# Mutating an antibody Fv against a bacterial BMC domain protein

The starting design was an antibody Fv, with heavy (HC) and light (LC) variable domains, modelled against a bacterial BMC domain-containing protein. Every structure and binding outcome described here came from computation rather than experiment.

Target sequence: MKAIGMIETKGLVGAIEAVDSMVKSANVEVLGLQQSGGGLVAVFVQGDVGAVKAAIDAGAASVKKVSEIVSVHIIARPSEETMKVLPAWDKPAKGK

Starting design: VH: EVQLEESGPELVKPGASVKISCKASGYNITSYLMNWLRQKPGQGLEWIGWVYRFLISYNEKFKDKATLTADTSSSIVYMHLSSLTSDDNAVYFCTRLDSLSEEDYWGEGTLLTVSS VL: DILMTQTPLSLPVSLGDQASISCRSSQSLLYSKDDNSLEWYLQKPGQSPTLLIYKASNRGSGVPDRFSGSGSGTDFTLKISRVEAEDLGVYYCFQLFSPPATFGAGTKLEVK

Folding the sequences together gives this model.
Amino acid sequence: MKAIGMIETKGLVGAIEAVDSMVKSANVEVLGLQQSGGGLVAVFVQGDVGAVKAAIDAGAASVKKVSEIVSVHIIARPSEETMKVLPAWDKPAKGK
Amino acid sequence: EVQLEESGPELVKPGASVKISCKASGYNITSYLMNWLRQKPGQGLEWIGWVYRFLISYNEKFKDKATLTADTSSSIVYMHLSSLTSDDNAVYFCTRLDSLSEEDYWGEGTLLTVSS
Amino acid sequence: DILMTQTPLSLPVSLGDQASISCRSSQSLLYSKDDNSLEWYLQKPGQSPTLLIYKASNRGSGVPDRFSGSGSGTDFTLKISRVEAEDLGVYYCFQLFSPPATFGAGTKLEVK
């Protein structure tokens, strides 16, 4: 069962910075972006709990340089019910 | 030098589909958002969506019309438009827009004409 | 959705005049203490749009210094200190602060 990490930023700029920093810093998979009201954008990652913690630490440090962080959260052992409430994200298919 | 090369003009019948390509050169496409826009004759600009790595964001207006994909190994981003009608007549742009850079890059535009 | 309201929609000027275009967003575009996700574009007839201003006040590469942007939060202004013939066209403000990205309706700068 993989851990879930989340960084929520003010606007897209911080979210893109979070994605870039997290994937470069740890072995995590970006699940997607979720916008909420007021222009907030959340980035969700998944991986081993140690990797997720490292990614969140690196991502938060990097985002603070360019944007505002609204919240950070880690669920080390998400339940099946928790996984069901996450958004379903479309992924790009490899084009031909 | 950075270039965005779109596929050429398309003339199609109502109900058909088309796949427009945007080949990027001179940079690593995984480092920047690739946006798709359209502009109907004599009208303003509409945002369709963007692709960044394996992430996609769509304008809800176009969610059932457009499908965005990317082939990072060939540096090509695609937009598939389905169930075409004359309301889809427009020039379609791929563009590397972001709010952080002093430079922007645009494809030349792909003219789509849907006729009976 | 963030609405981008431009005024005026048409701006007739004499060459050499100062021009001023307003853009108001329905939400704040601040993504940090001092930085806004607000851009200005110029589209000349028959051409793709080109970047004039990013982050509300920074000129894009190669943009003449007669163009200046100002404002923060929800109210933004583009000024042209001395309009030249090459400046004629349609000006758009644009946000990619939060999807969906949106443009203003455009301001047509034309000779009166």

Residues are numbered sequentially along each chain, not by an antibody numbering scheme.

The Fv sat across a largely hydrophobic helix and a neighbouring strand of the target. In CDR-H2, HC Trp50, Tyr52 and Leu55 together covered target Leu12, Ile16, Val19, Val30 and Leu33, while HC Arg53 formed a salt bridge with target Asp20. HC Ile56 and framework Thr69 met the target's C-terminal loop, and HC Leu100 in CDR-H3 touched target Val13.

In CDR-L1, LC Tyr31 lay against target Val13 and made backbone hydrogen bonds with target Ser67 and Glu68. In CDR-L3, LC Leu96 and Phe97 gathered around target Leu12, and LC Pro99 met target Gln35.

## HC Phe54 to Val

Predicted engagement of the target intensified with HC Phe54 to Val. In CDR-H2, the phenylalanine had only grazed target Val30, Lys91 and Pro92, whereas valine settled against Val30. A compact, branched side chain probably fitted this strand surface better than a large ring. The variant became the parent sequence, the design on which further mutations were made.

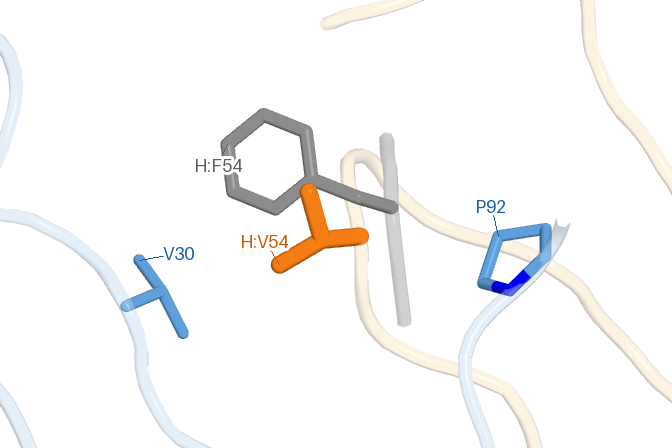
HC Phe54 to Val beside target Val30 and Pro92, with the old side chain gray, the new one orange and target residues blue. Each close-up shows one of several predicted models, with close polar atoms joined by dashes; the text follows the consensus of the predictions, so the two can differ.

## HC Tyr52 to Arg

Bearing HC Tyr52 to Arg, the binder was predicted to bind far less strongly. This CDR-H2 tyrosine had covered Ile16 and Val19 on the target helix, and with arginine no reliable bound arrangement emerged. Placing a charge over those hydrophobic side chains was probably costly, even with target Asp20 nearby. The tyrosine stayed.

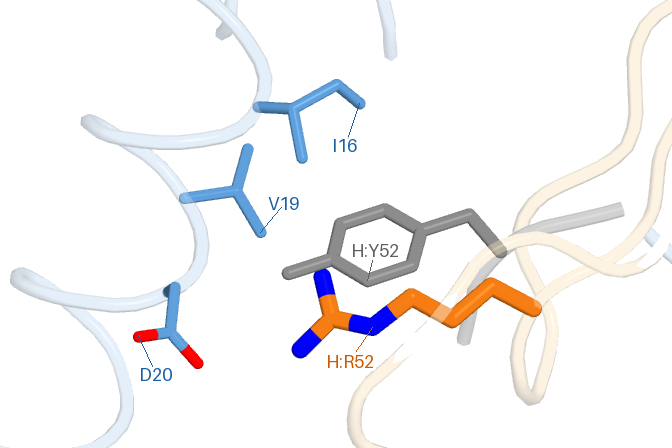
HC Tyr52 to Arg, laid onto the earlier design's pose, with target Ile16, Val19 and Asp20.

## LC Leu30 to Phe

Once LC Leu30 to Phe was in the sequence, expected affinity was far lower. The CDR-L1 leucine had only brushed target Lys10, yet the variant could not be placed on the target with confidence. So faint a contact does not explain the loss, though the leucine may have helped shape its loop. The mutation was dropped.

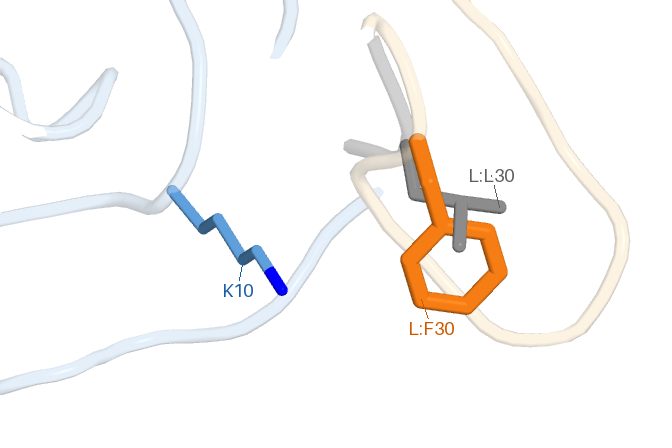
LC Leu30 to Phe near target Lys10.

## LC Ser32 to Asp

Modelled engagement waned sharply with LC Ser32 to Asp. The small, neutral CDR-L1 serine had rested against target Ser67, and the aspartate variant had no dependable docked position. One possible cause was repulsion from target Glu68, next along that loop. The parent sequence was kept.

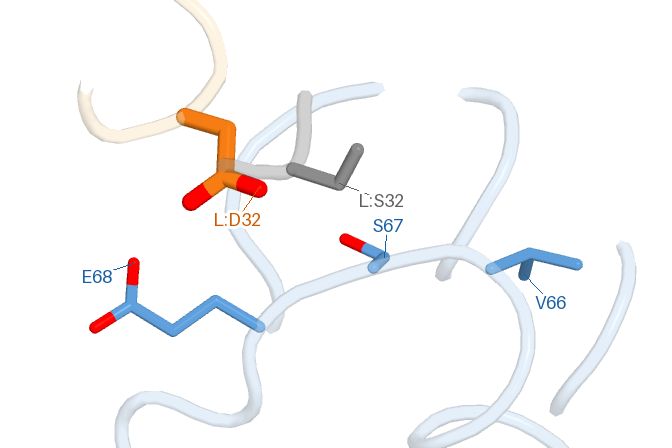
LC Ser32 to Asp beside target Val66, Ser67 and Glu68.

## LC Ser37 to Thr

With LC Ser37 to Thr, the binder was expected to bind less strongly. Both residues made only glancing contact from CDR-L1 with target Val13, and LC Pro99 actually gained contact with target Leu12. These contacts leave the decline unexplained, and the mutation was not retained.

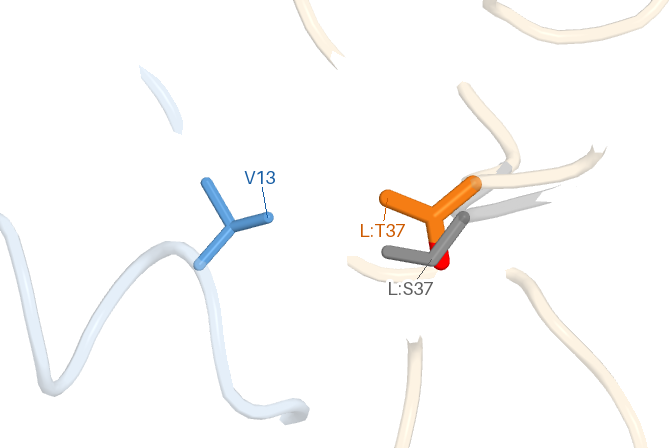
LC Ser37 to Thr near target Val13.

## HC Tyr58 to Phe

After HC Tyr58 to Phe, computed affinity was about the same. The CDR-H2 tyrosine had just reached target Asp90, and phenylalanine made no lasting contact. The hydroxyl at this edge of the interface apparently contributed little. With nothing gained, the parent sequence stood.

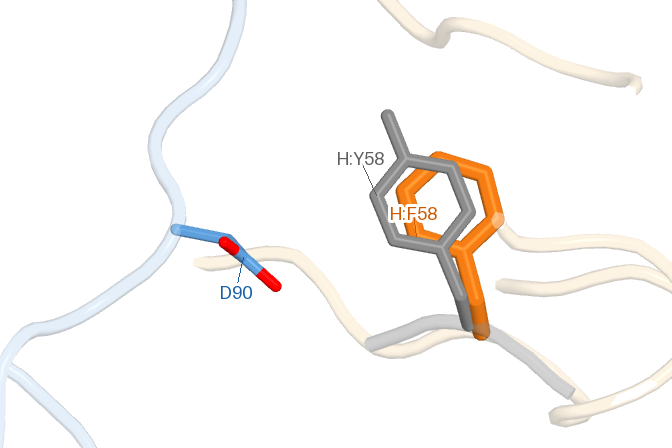
HC Tyr58 to Phe near target Asp90.

## LC Leu96 to Phe

Predicted engagement by the LC Leu96 to Phe variant weakened. The ring lay against target Leu12 as the leucine had, and LC Pro99 also reached that residue, but LC Ser98 lost a hydrogen bond to target Gln35. The extra bulk may have shifted CDR-L3. Leucine was kept.

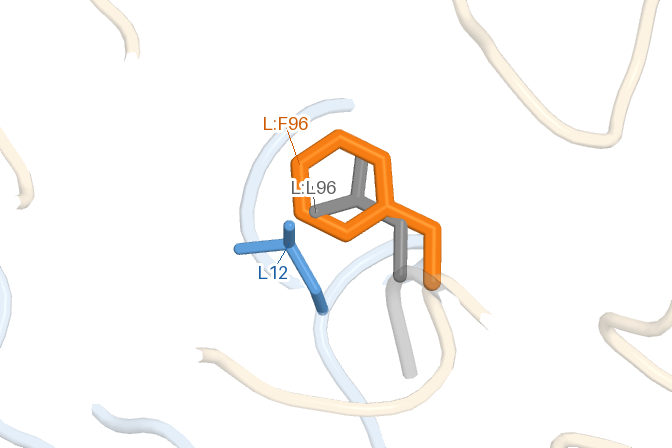
LC Leu96 to Phe against target Leu12.

## HC Ser31 to Asp

Carrying HC Ser31 to Asp, the binder was predicted to bind more strongly. The CDR-H1 serine had scarcely reached Lys24 on the target helix, while aspartate formed a salt bridge with it. The new carboxylate also came close to target Asp20, but the attraction apparently outweighed that repulsion. This variant became the parent sequence.

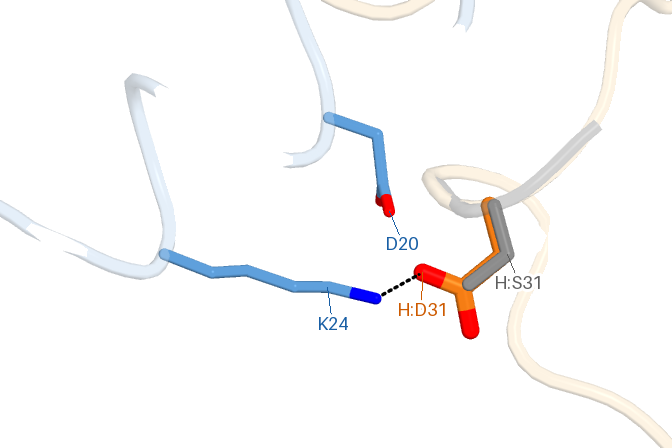
HC Ser31 to Asp with target Asp20 and Lys24.

## HC Leu55 to Ala, LC Tyr31 to Phe and LC Pro99 to Phe

Once HC Leu55 to Ala, LC Tyr31 to Phe and LC Pro99 to Phe were in place, expected affinity was much lower. HC Leu55 had spanned target Val30, Gly32 and Leu33, but alanine only grazed Leu33. HC Trp50 also lost target Leu12, and HC Arg53 lost its salt bridge to target Asp20.

LC Phe31 preserved the tyrosine's contacts, including its backbone hydrogen bonds. LC Phe99 kept the backbone bond to target Gln35 and added contact with target Leu12. Lost CDR-H2 packing is therefore a plausible cause, although no mutation was isolated. All three were discarded.

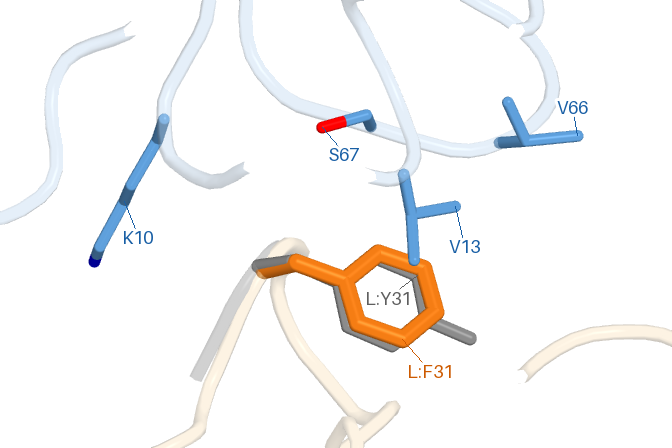
LC Tyr31 to Phe with target Lys10, Val13, Val66 and Ser67.

## HC Leu55 to Arg, HC Ser99 to Tyr and LC Pro99 to Gln

Modelled engagement fell steeply with HC Leu55 to Arg, HC Ser99 to Tyr and LC Pro99 to Gln. No trustworthy complex emerged. Arginine put a charge where leucine had covered the hydrophobic target strand, tyrosine added bulk where a CDR-H3 serine had skimmed target Val13, and glutamine replaced the proline beside target Gln35. Any of these could have contributed, and none was carried forward.

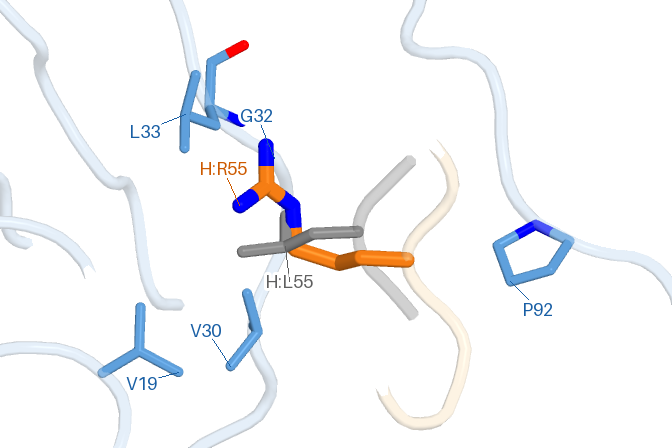
HC Leu55 to Arg, laid onto the earlier design's pose, with target Val19, Val30, Gly32, Leu33 and Pro92.

## HC Leu33 to Met, HC Ser99 to Leu and LC Pro99 to Thr

Bearing HC Leu33 to Met, HC Ser99 to Leu and LC Pro99 to Thr, the binder was expected to bind more strongly. In CDR-H1, methionine maintained the contact with target Ile16. HC Leu99 made proper hydrophobic contact with target Val13, which serine had hardly reached.

LC Thr99 kept the backbone hydrogen bond to target Gln35 and added hydrogen bonding of its own, although LC Ser98 lost its bond to that residue. Both the new packing and the hydroxyl suited their partners, but the credit cannot be divided among the mutations. All three entered the parent sequence.

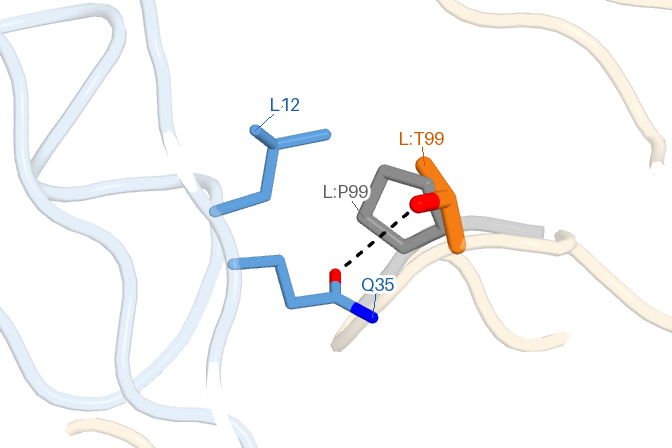
LC Pro99 to Thr with target Leu12 and Gln35.

## HC Arg53 to Tyr, HC Leu100 to Ile and LC Ser98 to Gly

With HC Arg53 to Tyr, HC Leu100 to Ile and LC Ser98 to Gly in the sequence, computed affinity was essentially unchanged. Tyrosine gave up the salt bridge to target Asp20 and the unfavorable approach to target Lys24, lying instead against target Val23 and Val30. HC Ile100 kept target Val13 but lost Val66, and LC Gly98, like the serine, only brushed target Gln35.

Elsewhere, HC Asp31 lost its salt bridge and HC Val54 lost target Val30, while HC Met33 reached target Leu12 and HC Ala70 made a backbone bond with target Gly95. Gains and losses seemed to cancel, and the parent sequence remained.

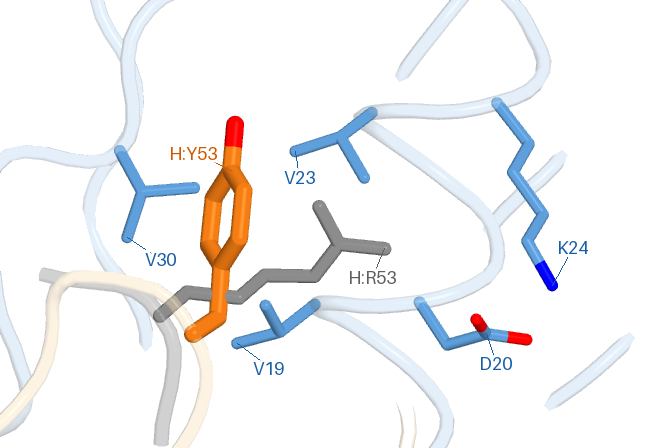
HC Arg53 to Tyr with target Val19, Asp20, Val23, Lys24 and Val30.

## LC Leu30 to Gly

Predicted engagement dropped markedly with LC Leu30 to Gly. The faint contact with target Lys10 vanished. More tellingly, LC Tyr31 moved against Lys10, losing target Val13 and Ser67, including its backbone bond to the latter. Together with the phenylalanine result, this suggested that the leucine held CDR-L1 in a useful shape. It was retained.

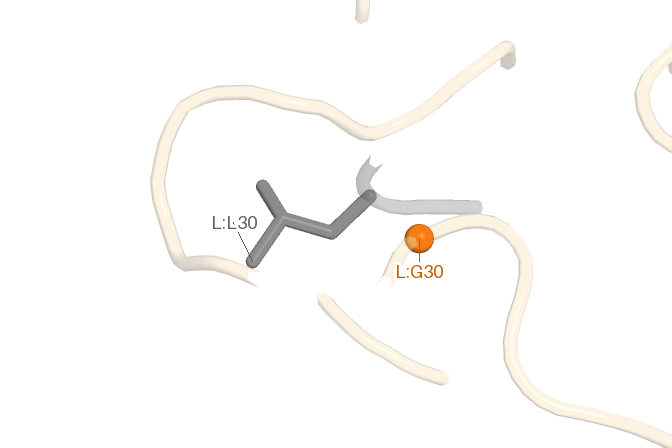
LC Leu30 to Gly, with no target residue close enough to be drawn.

## HC Trp50 to Asn, HC Arg53 to Met and LC Leu30 to Glu

Carrying HC Trp50 to Asn, HC Arg53 to Met and LC Leu30 to Glu, the binder was predicted to bind less strongly. Asparagine made no steady contact where tryptophan had covered target Leu12 and Leu33. Methionine lay against target Val19 and Val23 but could not pair with Asp20, and glutamate still only grazed target Lys10.

HC Leu99 gained target Leu12, while HC Val54 lost target Val30. Removing the broad tryptophan ring may have mattered, but it was not tested alone. The set was rejected.

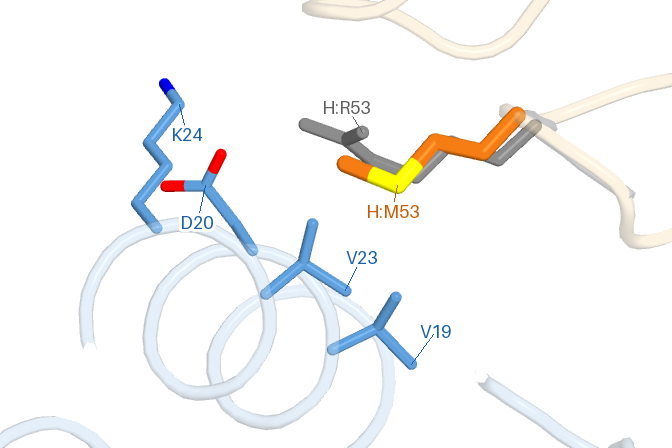
HC Arg53 to Met with target Val19, Asp20, Val23 and Lys24.

## LC Ser98 to Thr

Once LC Ser98 to Thr was introduced, expected affinity stayed about level. The slightly larger CDR-L3 side chain rested against target Gln35 and Gly39, which serine had only skimmed. HC Val54 lost target Val30, perhaps offsetting that gain. The parent sequence did not change.

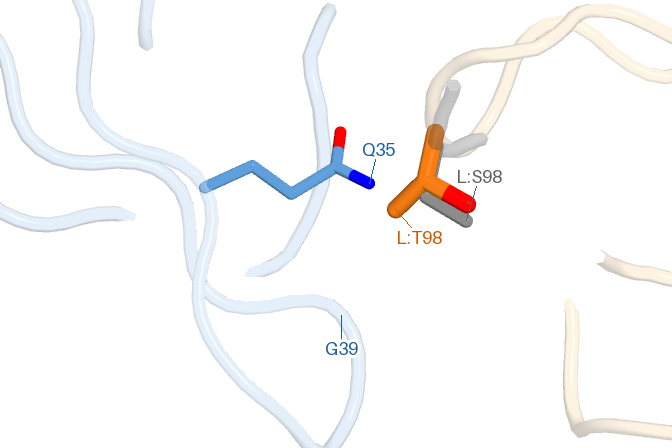
LC Ser98 to Thr with target Gln35 and Gly39.

## HC Asp31 to Ala, LC Leu30 to Met and LC Leu96 to Gln

Modelled engagement waned with HC Asp31 to Ala, LC Leu30 to Met and LC Leu96 to Gln. Alanine removed the salt bridge to target Lys24, methionine remained marginal near target Lys10, and glutamine put a polar group against target Leu12. HC Trp50 also lost that leucine, and LC Thr99 lost a hydrogen bond to target Gln35. The decline fitted the earlier benefit of aspartate, though the other mutations may have shared responsibility. None was kept.

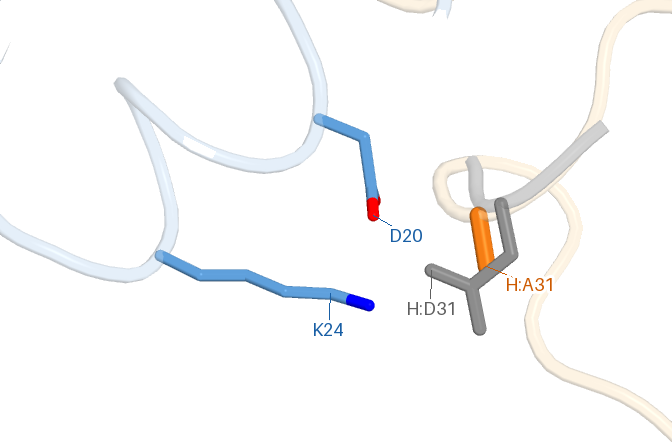
HC Asp31 to Ala with target Asp20 and Lys24.

## LC Leu96 to Tyr

Bearing LC Leu96 to Tyr, the binder was expected to bind less strongly. Tyrosine contacted target Val13 instead of Leu12, and HC Val54 lost target Val30. As with phenylalanine, an aromatic ring seemed to fit here less well than leucine. The parent sequence was retained.

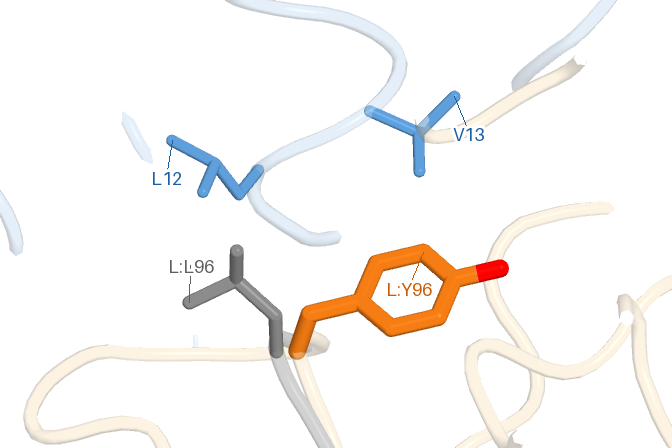
LC Leu96 to Tyr with target Leu12 and Val13.

## The resulting design

The best design combined HC Ser31 to Asp, HC Leu33 to Met, HC Phe54 to Val, HC Ser99 to Leu and LC Pro99 to Thr. It was predicted to bind far better than the starting design, with a confidently modelled interface.

Final design: VH: EVQLEESGPELVKPGASVKISCKASGYNITDYMMNWLRQKPGQGLEWIGWVYRVLISYNEKFKDKATLTADTSSSIVYMHLSSLTSDDNAVYFCTRLDLLSEEDYWGEGTLLTVSS VL: DILMTQTPLSLPVSLGDQASISCRSSQSLLYSKDDNSLEWYLQKPGQSPTLLIYKASNRGSGVPDRFSGSGSGTDFTLKISRVEAEDLGVYYCFQLFSTPATFGAGTKLEVK

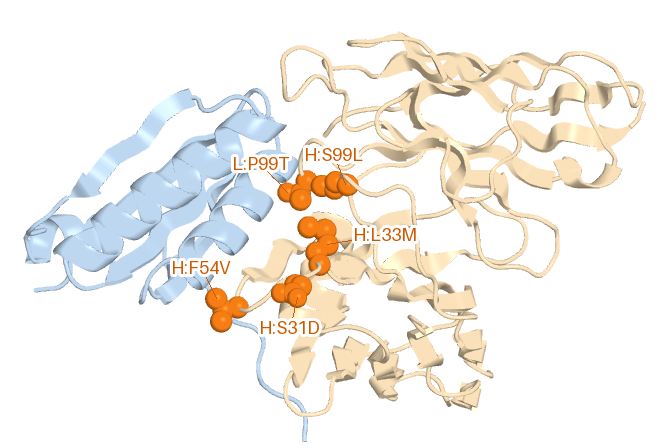
The whole final complex, with the target pale blue, the binder pale orange and side chains that differ from the start as orange spheres.

## What this target wants from a binder

The predictions favored hydrophobic cover for the target helix and its neighbouring strand. HC Tyr52 covered target Ile16 and Val19, a compact HC Val54 met target Val30, and LC Leu96 suited target Leu12. HC Trp50, Leu55, Met33 and Leu99 extended that cover, though the evidence for them came from combined mutations.

Around this patch, the predictions favored matched polar partners: an acid at HC position 31 for target Lys24 and, less certainly, threonine at LC position 99 for target Gln35. HC Arg53 paired with target Asp20 but appeared replaceable in one combination. LC Tyr31 and Phe97 supplied backbone hydrogen bonds, and LC Leu30 seemed to support the former despite hardly meeting the target.

The predictions disfavored arginine at HC position 52, aspartate at LC position 32, threonine at LC position 37 and aromatic rings at LC position 96. Every variant that replaced HC Leu55 or LC Leu30 was also predicted to bind less well, so both leucines are best left in place.